The target is UPF0102 protein SAMN05421659_11636, from Bacillota.

Target sequence: MALNKRVIGAIWEQAAINYLKNIGYEILETNYRCRIGEIDIIAKDEEYFVFIEVKYRKTSFMGDPFDAINSKKQNTIRKTASYYLLCHNLGENTPCRFDAVGILGITITLIKDAF

Starting antibody Fv, numbered sequentially along each chain: VH: QVQLQQPGAELVKPGASVKLSCKASGYNFTDSTMHWVKQRPGRGLEWIGRIVPLLGTTKYNEKFKSKATLTVDKPSSTAYMQLSSLTSEDSAVYYCARDLNVNGGEFFYWGQGTTLTVSS VL: QAVVTQESALTTSPGETVTLTCRSSTGAVTRANYANWVQEKPDHLFTGLIGGRLNRVPGVPARFSGSLIGDKAALTITGAQTEDEAIYFCALNINRGWVFGGGTKLTVL

Co-folded model of the target and the binder:
Amino acid sequence: MALNKRVIGAIWEQAAINYLKNIGYEILETNYRCRIGEIDIIAKDEEYFVFIEVKYRKTSFMGDPFDAINSKKQNTIRKTASYYLLCHNLGENTPCRFDAVGILGITITLIKDAF
Amino acid sequence: QVQLQQPGAELVKPGASVKLSCKASGYNFTDSTMHWVKQRPGRGLEWIGRIVPLLGTTKYNEKFKSKATLTVDKPSSTAYMQLSSLTSEDSAVYYCARDLNVNGGEFFYWGQGTTLTVSS
Amino acid sequence: QAVVTQESALTTSPGETVTLTCRSSTGAVTRANYANWVQEKPDHLFTGLIGGRLNRVPGVPARFSGSLIGDKAALTITGAQTEDEAIYFCALNINRGWVFGGGTKLTVL
Repeated sequence: MALNKRVIGAIWEQAAINYLKNIGYEILETNYRCRIGEIDIIAKDEEYFVFIEVKYRKTSFMGDPFDAINSKKQNTIRKTASYYLLCHNLGENTPCRFDAVGILGITITLIKDAF
Repeated sequence: QVQLQQPGAELVKPGASVKLSCKASGYNFTDSTMHWVKQRPGRGLEWIGRIVPLLGTTKYNEKFKSKATLTVDKPSSTAYMQLSSLTSEDSAVYYCARDLNVNGGEFFYWGQGTTLTVSS
Repeated sequence: QAVVTQESALTTSPGETVTLTCRSSTGAVTRANYANWVQEKPDHLFTGLIGGRLNRVPGVPARFSGSLIGDKAALTITGAQTEDEAIYFCALNINRGWVFGGGTKLTVL
């Protein structure tokens, strides 16, 4: 019996979380959702609030995991991040960054400031 | 060993466009970020923008948004910058620089630059 | 528009310690500005020295160190050598873009 997409996604998001913690990120929230959109992981890397998109591909035959982050998705994440900062009483000059984590099989790749 | 190969010089006429190249070797091209920097004599360095080769995503200095277009060709490990509507103000040396982006910014490796001359 | 300011020129002697500074018009330089230091030698030879977490580039001599001093980023050369005569640029990440300083010409006599 195959696992459904939500369970598989949760497994790989947890792998991304463990990776980010190991390199020194402080995880603030996971699966943040609001009317504007959603953000897979919200973390802190020193002074930066980091908004993170996680993408998974089982094998390279399924394409590069980063190919699926189109400009509309990027803009939705930026708007959702702005809303998060507002709700936490953080000013518009708060240092923030948008990272991407790609998972290809068991290989995890982090691109800082990806979009 | 990391190398960023740029043509030494380009001579172009006002009003034309030019596409400057930066061929990377000695590392995995898609594991880092490529920046472009302008240098004019006595005017220091100006950051033009950067491209993330893996994603093709770009970010530009506002001053250069209508001037420069950054692209990559992943199979050849080559970054490109197209400069449009050239004027004498575009005459400069243009560098590509590899940013490892491991610690939030590392301009560790630079090309030797392309000297662009815009002349009638 | 943010402006990054460096000393225009400094003179030192072999064996001396010299500190170059880098200031932002937008406020104090913090770790979030990811201060970088880059050396330019003749014929447009640029090499990175210090990365955004004050980390030295592998292969760069240990006499080069980066720090934050007061409201500024600093590059310290402990025991300057004649081959350290060069132009030194800092770069700061400000408003998710990069701004270079005007460069400091270091003369070693």

Every structure and outcome here is computed by a model, and none was measured.

## Mutant 1

What does heavy K59D + light R96K do to the starting design?

The model makes binding far less likely, so the start is kept. Heavy Lys59 forms a salt bridge with target Asp113, which an aspartate would probably repel. Light Lys96 retains the positive charge that sat near target Arg78. The mutant has no reliable pose to confirm a cause.

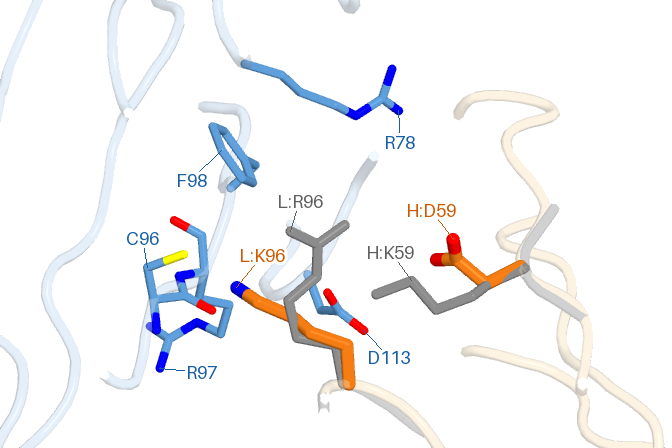
Light R96K + heavy K59D, overlaid on the earlier pose near target Arg78 and Asp113, with old side chains gray, new ones orange and target residues blue. Throughout, dashed lines are the polar contacts of just the one model drawn; a bond that most other predictions lack is treated as absent in the text.

## Mutant 2

How does heavy L55K + light R31S fare?

This pair is much less likely to bind, by the model, and is dropped. Heavy Leu55 rests against target Ala114, a nonpolar contact ill suited to lysine, and serine cannot reproduce light Arg31's salt bridge with target Glu46. Either could matter, but the new pose is uncertain.

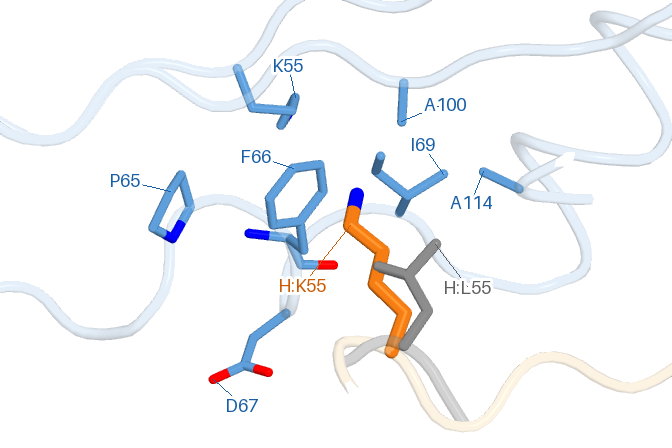
Heavy L55K, overlaid on the earlier pose near target Phe66 and Ala114.

## Mutant 3

What follows from heavy T30R + light A32P?

Binding is about as likely as before, by the model, and the start stays. Light Pro32 keeps alanine's contacts with target Glu47, Tyr48 and Pro95. Heavy Thr30 only grazed target Ile111, whereas arginine pairs with target Asp64 but nears the like-charged target Arg57. Heavy Asn101 and Val102 lose their hydrogen bonds to target Lys112, perhaps cancelling any gain.

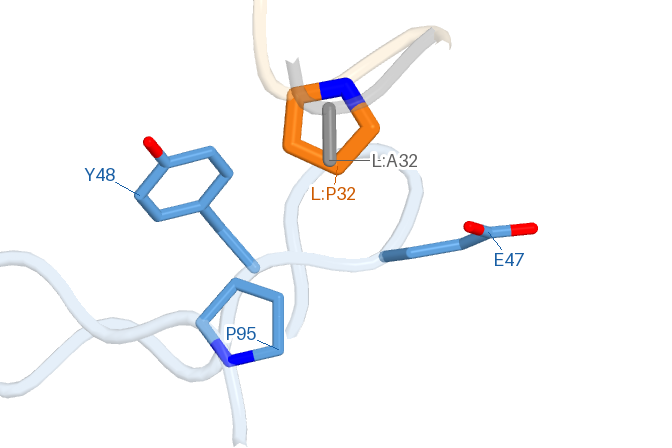
Light A32P beside target Glu47, Tyr48 and Pro95.

## Mutant 4

What is the effect of heavy R50K + heavy N101E?

The predicted likelihood of binding falls sharply, and neither replacement is kept. Heavy Arg50 holds target Asp113 by both a salt bridge and a backbone hydrogen bond, a double grip that lysine may not manage. Glutamate cannot donate Asn101's hydrogen bond to the backbone of target Lys112. No dependable pose emerges to test either idea.

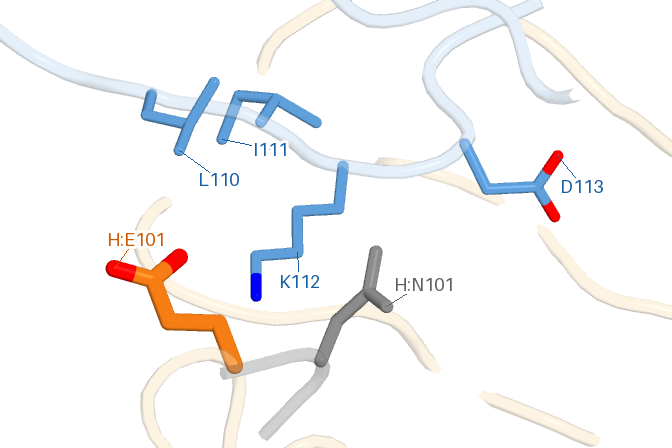
Heavy N101E, overlaid on the earlier pose near target Lys112 and Asp113.

## Mutant 5

How does heavy V52I + light R53K compare?

By the model it is less likely to bind, so it is set aside. Heavy Val52 nestles against target Ile111 and Ala114, while light Arg53 forms salt bridges with target Asp45 and Glu46. Both replacements preserve the chemistry, and with the pose unresolved, contacts do not explain the decline.

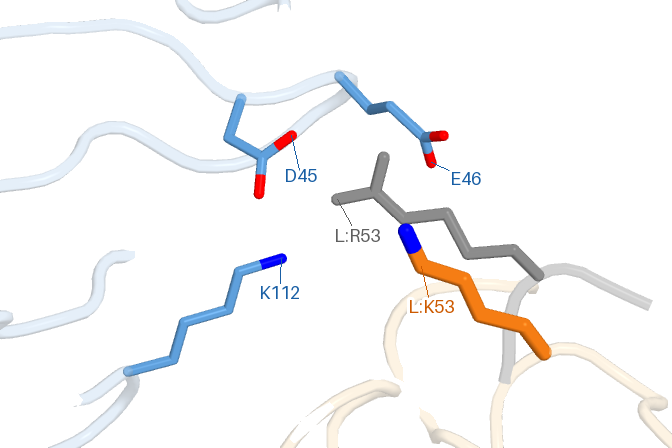
Light R53K near target Asp45, Glu46 and Lys112.

## Mutant 6

What happens with heavy T57V + heavy N101L?

Binding becomes far less likely in the model, and the start remains. Heavy Thr57 and Asn101 hydrogen-bond to the backbone of target Ala114 and Lys112, respectively. Valine and leucine have similar sizes but no polar group, which may explain the failure to find a convincing pose.

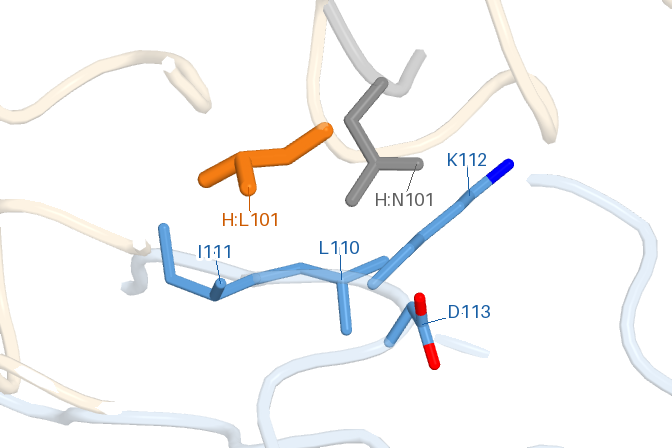
Heavy N101L, overlaid on the earlier pose near target Ile111 and Lys112.

## Mutant 7

What comes of V52I + L54R + V102P + G105D, all in the heavy chain?

The model finds binding about equally likely, so none is adopted. In a shifted pose, Ile52 keeps valine's contacts. Arg54 reaches target Asp64 and Phe66, where leucine only brushed the surface. Pro102 trades a backbone hydrogen bond to target Lys112 for packing on target Ile111, and position 105 still makes no lasting contact. Heavy Asn101 also lets go of Lys112, so gains and losses may balance.

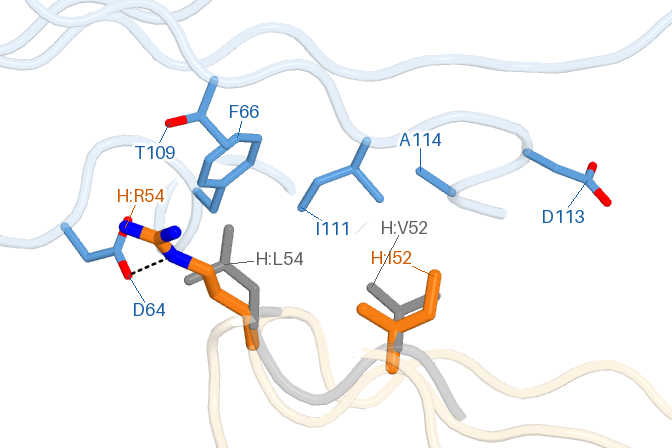
Heavy L54R + V52I near target Asp64, Phe66, Ile111 and Ala114.

## Mutant 8

Where does heavy L54V + light R53V leave the design?

It is roughly as likely to bind, by the model, and the start stands. Heavy Val54 picks up packing against target Phe66. Light Val53 gives up the salt bridges to target Asp45 and Glu46, but also removes a positive charge near target Arg97 and Lys112, which may compensate. Light Tyr34 gains a hydrogen bond to Asp45, while heavy Asn101 and Val102 release Lys112.

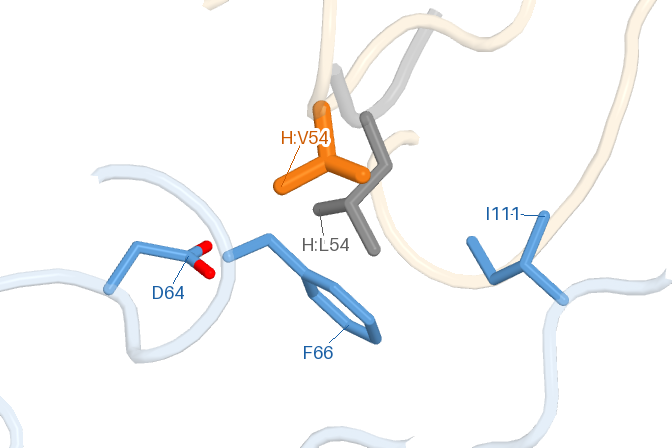
Heavy L54V near target Asp64, Phe66 and Ile111.

## Mutant 9

What does A32V + N33H + I94Y + R96W do in the light chain?

This mutant is far more likely to bind, by the model, and becomes the best design so far. Light Arg96 sat near the like-charged target Arg78, whereas tryptophan lays its broad ring against target Tyr48, Arg97, Lys112 and Asp113. Light Val32 still meets target Glu47 and Tyr48, though without the backbone hydrogen bond, and positions 33 and 94 make no stable contact. Heavy Thr30, Asp31 and Leu54 also engage target Arg57. Trp96 is a plausible contributor, but its effect is not isolated.

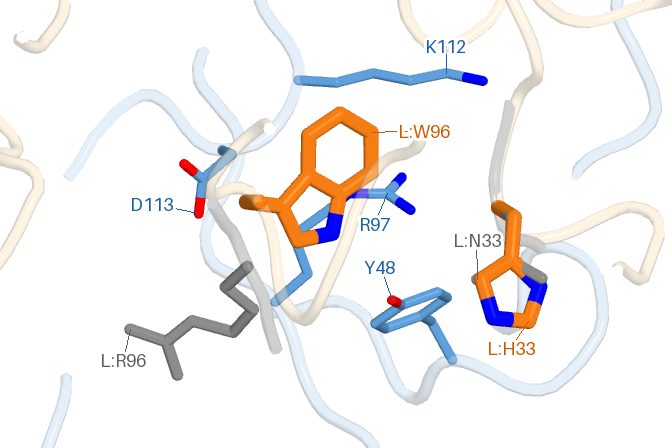
Light R96W + N33H near target Tyr48, Arg97, Lys112 and Asp113, with the old binder overlaid on the new pose.

## Mutant 10

On that background, how does light R53K + light N93V fare?

The modelled chance of binding rises, and both replacements are carried forward. Light Arg53 paired with target Asp45 close to target Lys112. In a shifted pose, lysine pairs with target Glu46 without that repulsion. Light Val93 grazes target Tyr48, and light Val32 regains the backbone hydrogen bond to it. Since R53K also appeared in mutant 5, its value may depend on the accompanying residues.

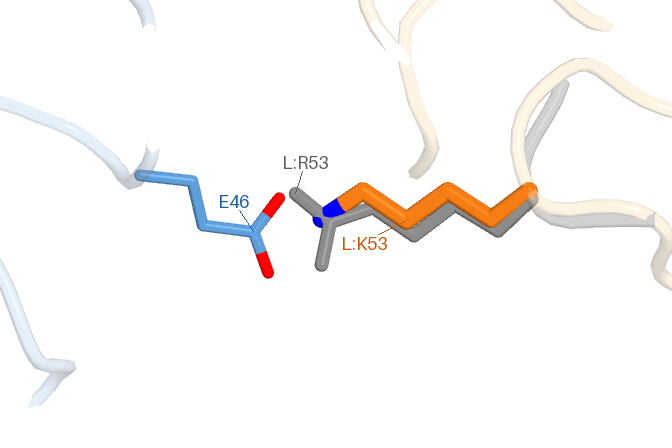
Light R53K beside target Glu46, with the old binder overlaid on the new pose.

## Mutant 11

What results from heavy V102G + heavy F108A?

Against mutant 10, the model rates binding far less likely, and the pair is discarded. Heavy Val102 only skimmed target Lys112, glycine loses that touch, and position 108 has no regular target contact either way. Yet heavy Leu54 and Leu55 lose packing on target Ile111, and Leu55 also leaves target Ala114. Removing the bulky phenylalanine may unsettle the antibody's loops.

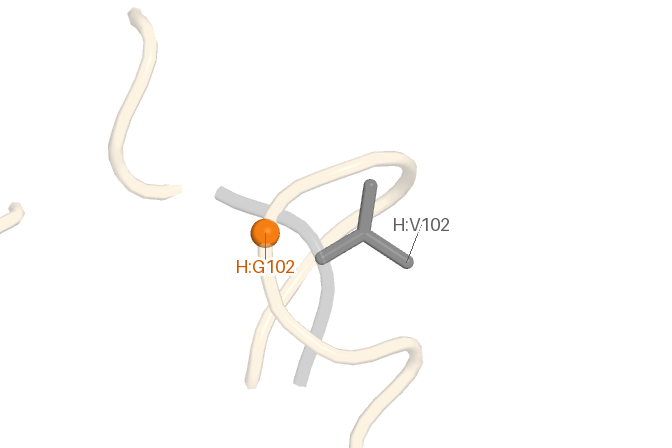
Heavy V102G, with no target residue near enough to draw.

## Mutant 12

And what of heavy V102G + light G97L?

Binding is more likely than for mutant 10, by the model, making this the best design so far. Heavy Gly102, like valine, just brushes target Lys112, and light position 97 still has no persistent contact. The pose shifts: heavy Asp31 hydrogen-bonds to target Thr109, and heavy Val52 replaces Leu54 and Leu55 against target Ile111. The benefit seems indirect, and it suggests that V102G alone does not account for mutant 11.

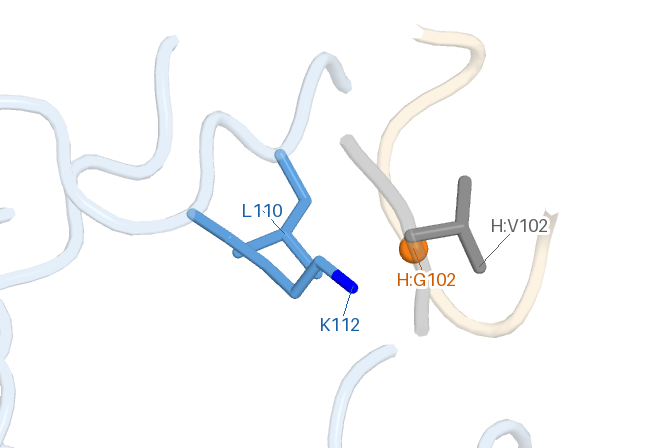
Heavy V102G near target Leu110 and Lys112, with the old binder overlaid on the new pose.

## Mutant 13

How does heavy K59Y + light V32E change things?

The model judges it much less likely to bind, so mutant 12 stays. Tyrosine cannot form heavy Lys59's salt bridge with target Asp113. Light Val32 fits against target Glu47, Tyr48 and Pro95, where a glutamate would bring like charges together. Both explanations are tentative, as the pose is unreliable.

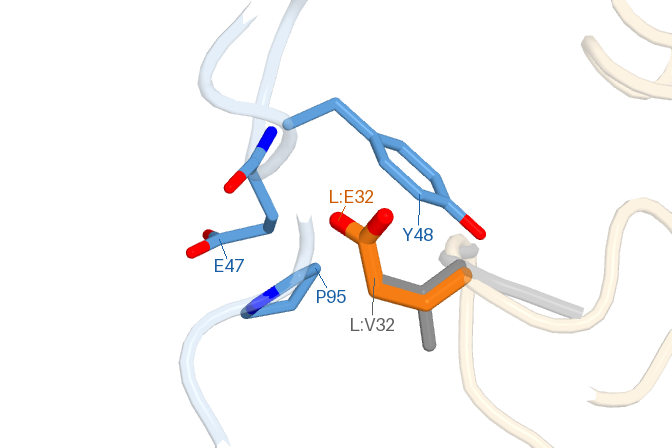
Light V32E, overlaid on the earlier pose near target Glu47, Tyr48 and Pro95.

## Mutant 14

What does heavy T33V + heavy E106W + light R31N + light V32M do?

Predicted binding is far less likely, and mutant 12 is retained. Heavy Trp106 loses glutamate's salt bridge to target Lys112, and light Asn31 loses arginine's to target Glu46. Light Met32 still meets target Glu47 and Tyr48 but loses Pro95 and the backbone hydrogen bond. Heavy position 33 just grazes target Ile111 either way. Light Tyr34 and Lys53 also release target Asp45, so lost polar pairings are a likely cause.

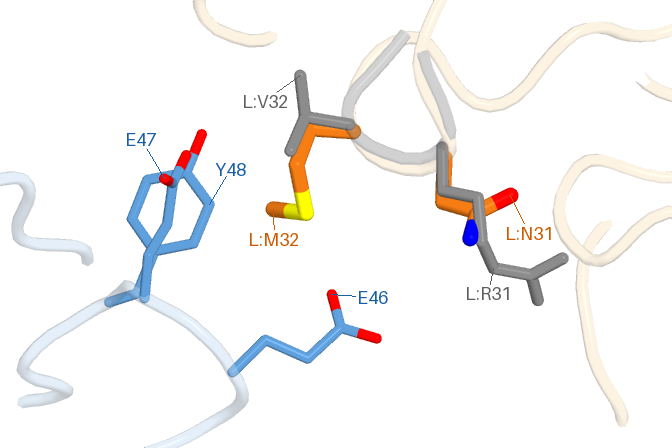
Light V32M + R31N near target Glu46, Glu47 and Tyr48, with the old binder overlaid on the new pose.

## What the target wants

The best design overall is mutant 12, which has a confidently modelled interface and is predicted to be far more likely to bind than the start. It carries heavy V102G and light A32V + N33H + R53K + N93V + I94Y + R96W + G97L.

Final sequence: VH: QVQLQQPGAELVKPGASVKLSCKASGYNFTDSTMHWVKQRPGRGLEWIGRIVPLLGTTKYNEKFKSKATLTVDKPSSTAYMQLSSLTSEDSAVYYCARDLNGNGGEFFYWGQGTTLTVSS VL: QAVVTQESALTTSPGETVTLTCRSSTGAVTRVHYANWVQEKPDHLFTGLIGGKLNRVPGVPARFSGSLIGDKAALTITGAQTEDEAIYFCALVYNWLWVFGGGTKLTVL

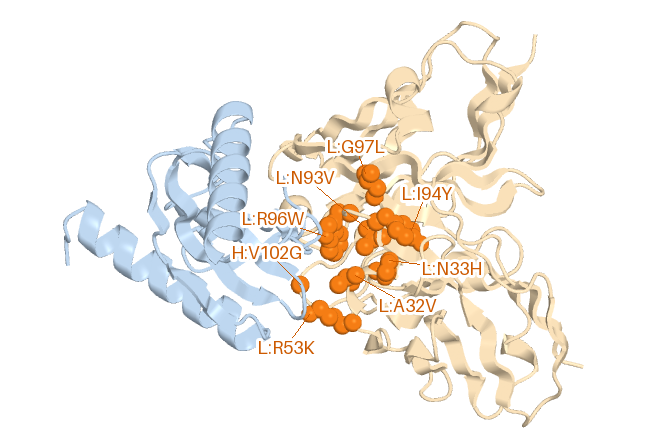
The final complex, with the target pale blue, the binder pale orange and side chains that differ from the start as orange spheres.

Along the target's C-terminal stretch, the predictions favor heavy Arg50 and Lys59 paired with Asp113, heavy Glu106 paired with Lys112, and hydrogen-bond donors at heavy 57 and 101 facing the backbone. Nonpolar side chains at heavy 52 and 55 cover Ile111 and Ala114.

At the target's acidic Asp45 and Glu46, they favor light Arg31 and Lys53, although the charge at 53 appears negotiable. Around target Tyr48, they favor a compact nonpolar residue at light 32, tyrosine at light 34 and tryptophan at light 96.

The predictions argue against removing the charges at heavy 59, heavy 106 or light 31, replacing the backbone-binding side chains with nonpolar ones, putting an acid at light 32, or shrinking heavy Phe108. Because replacements always came in groups, each of these preferences is an inference.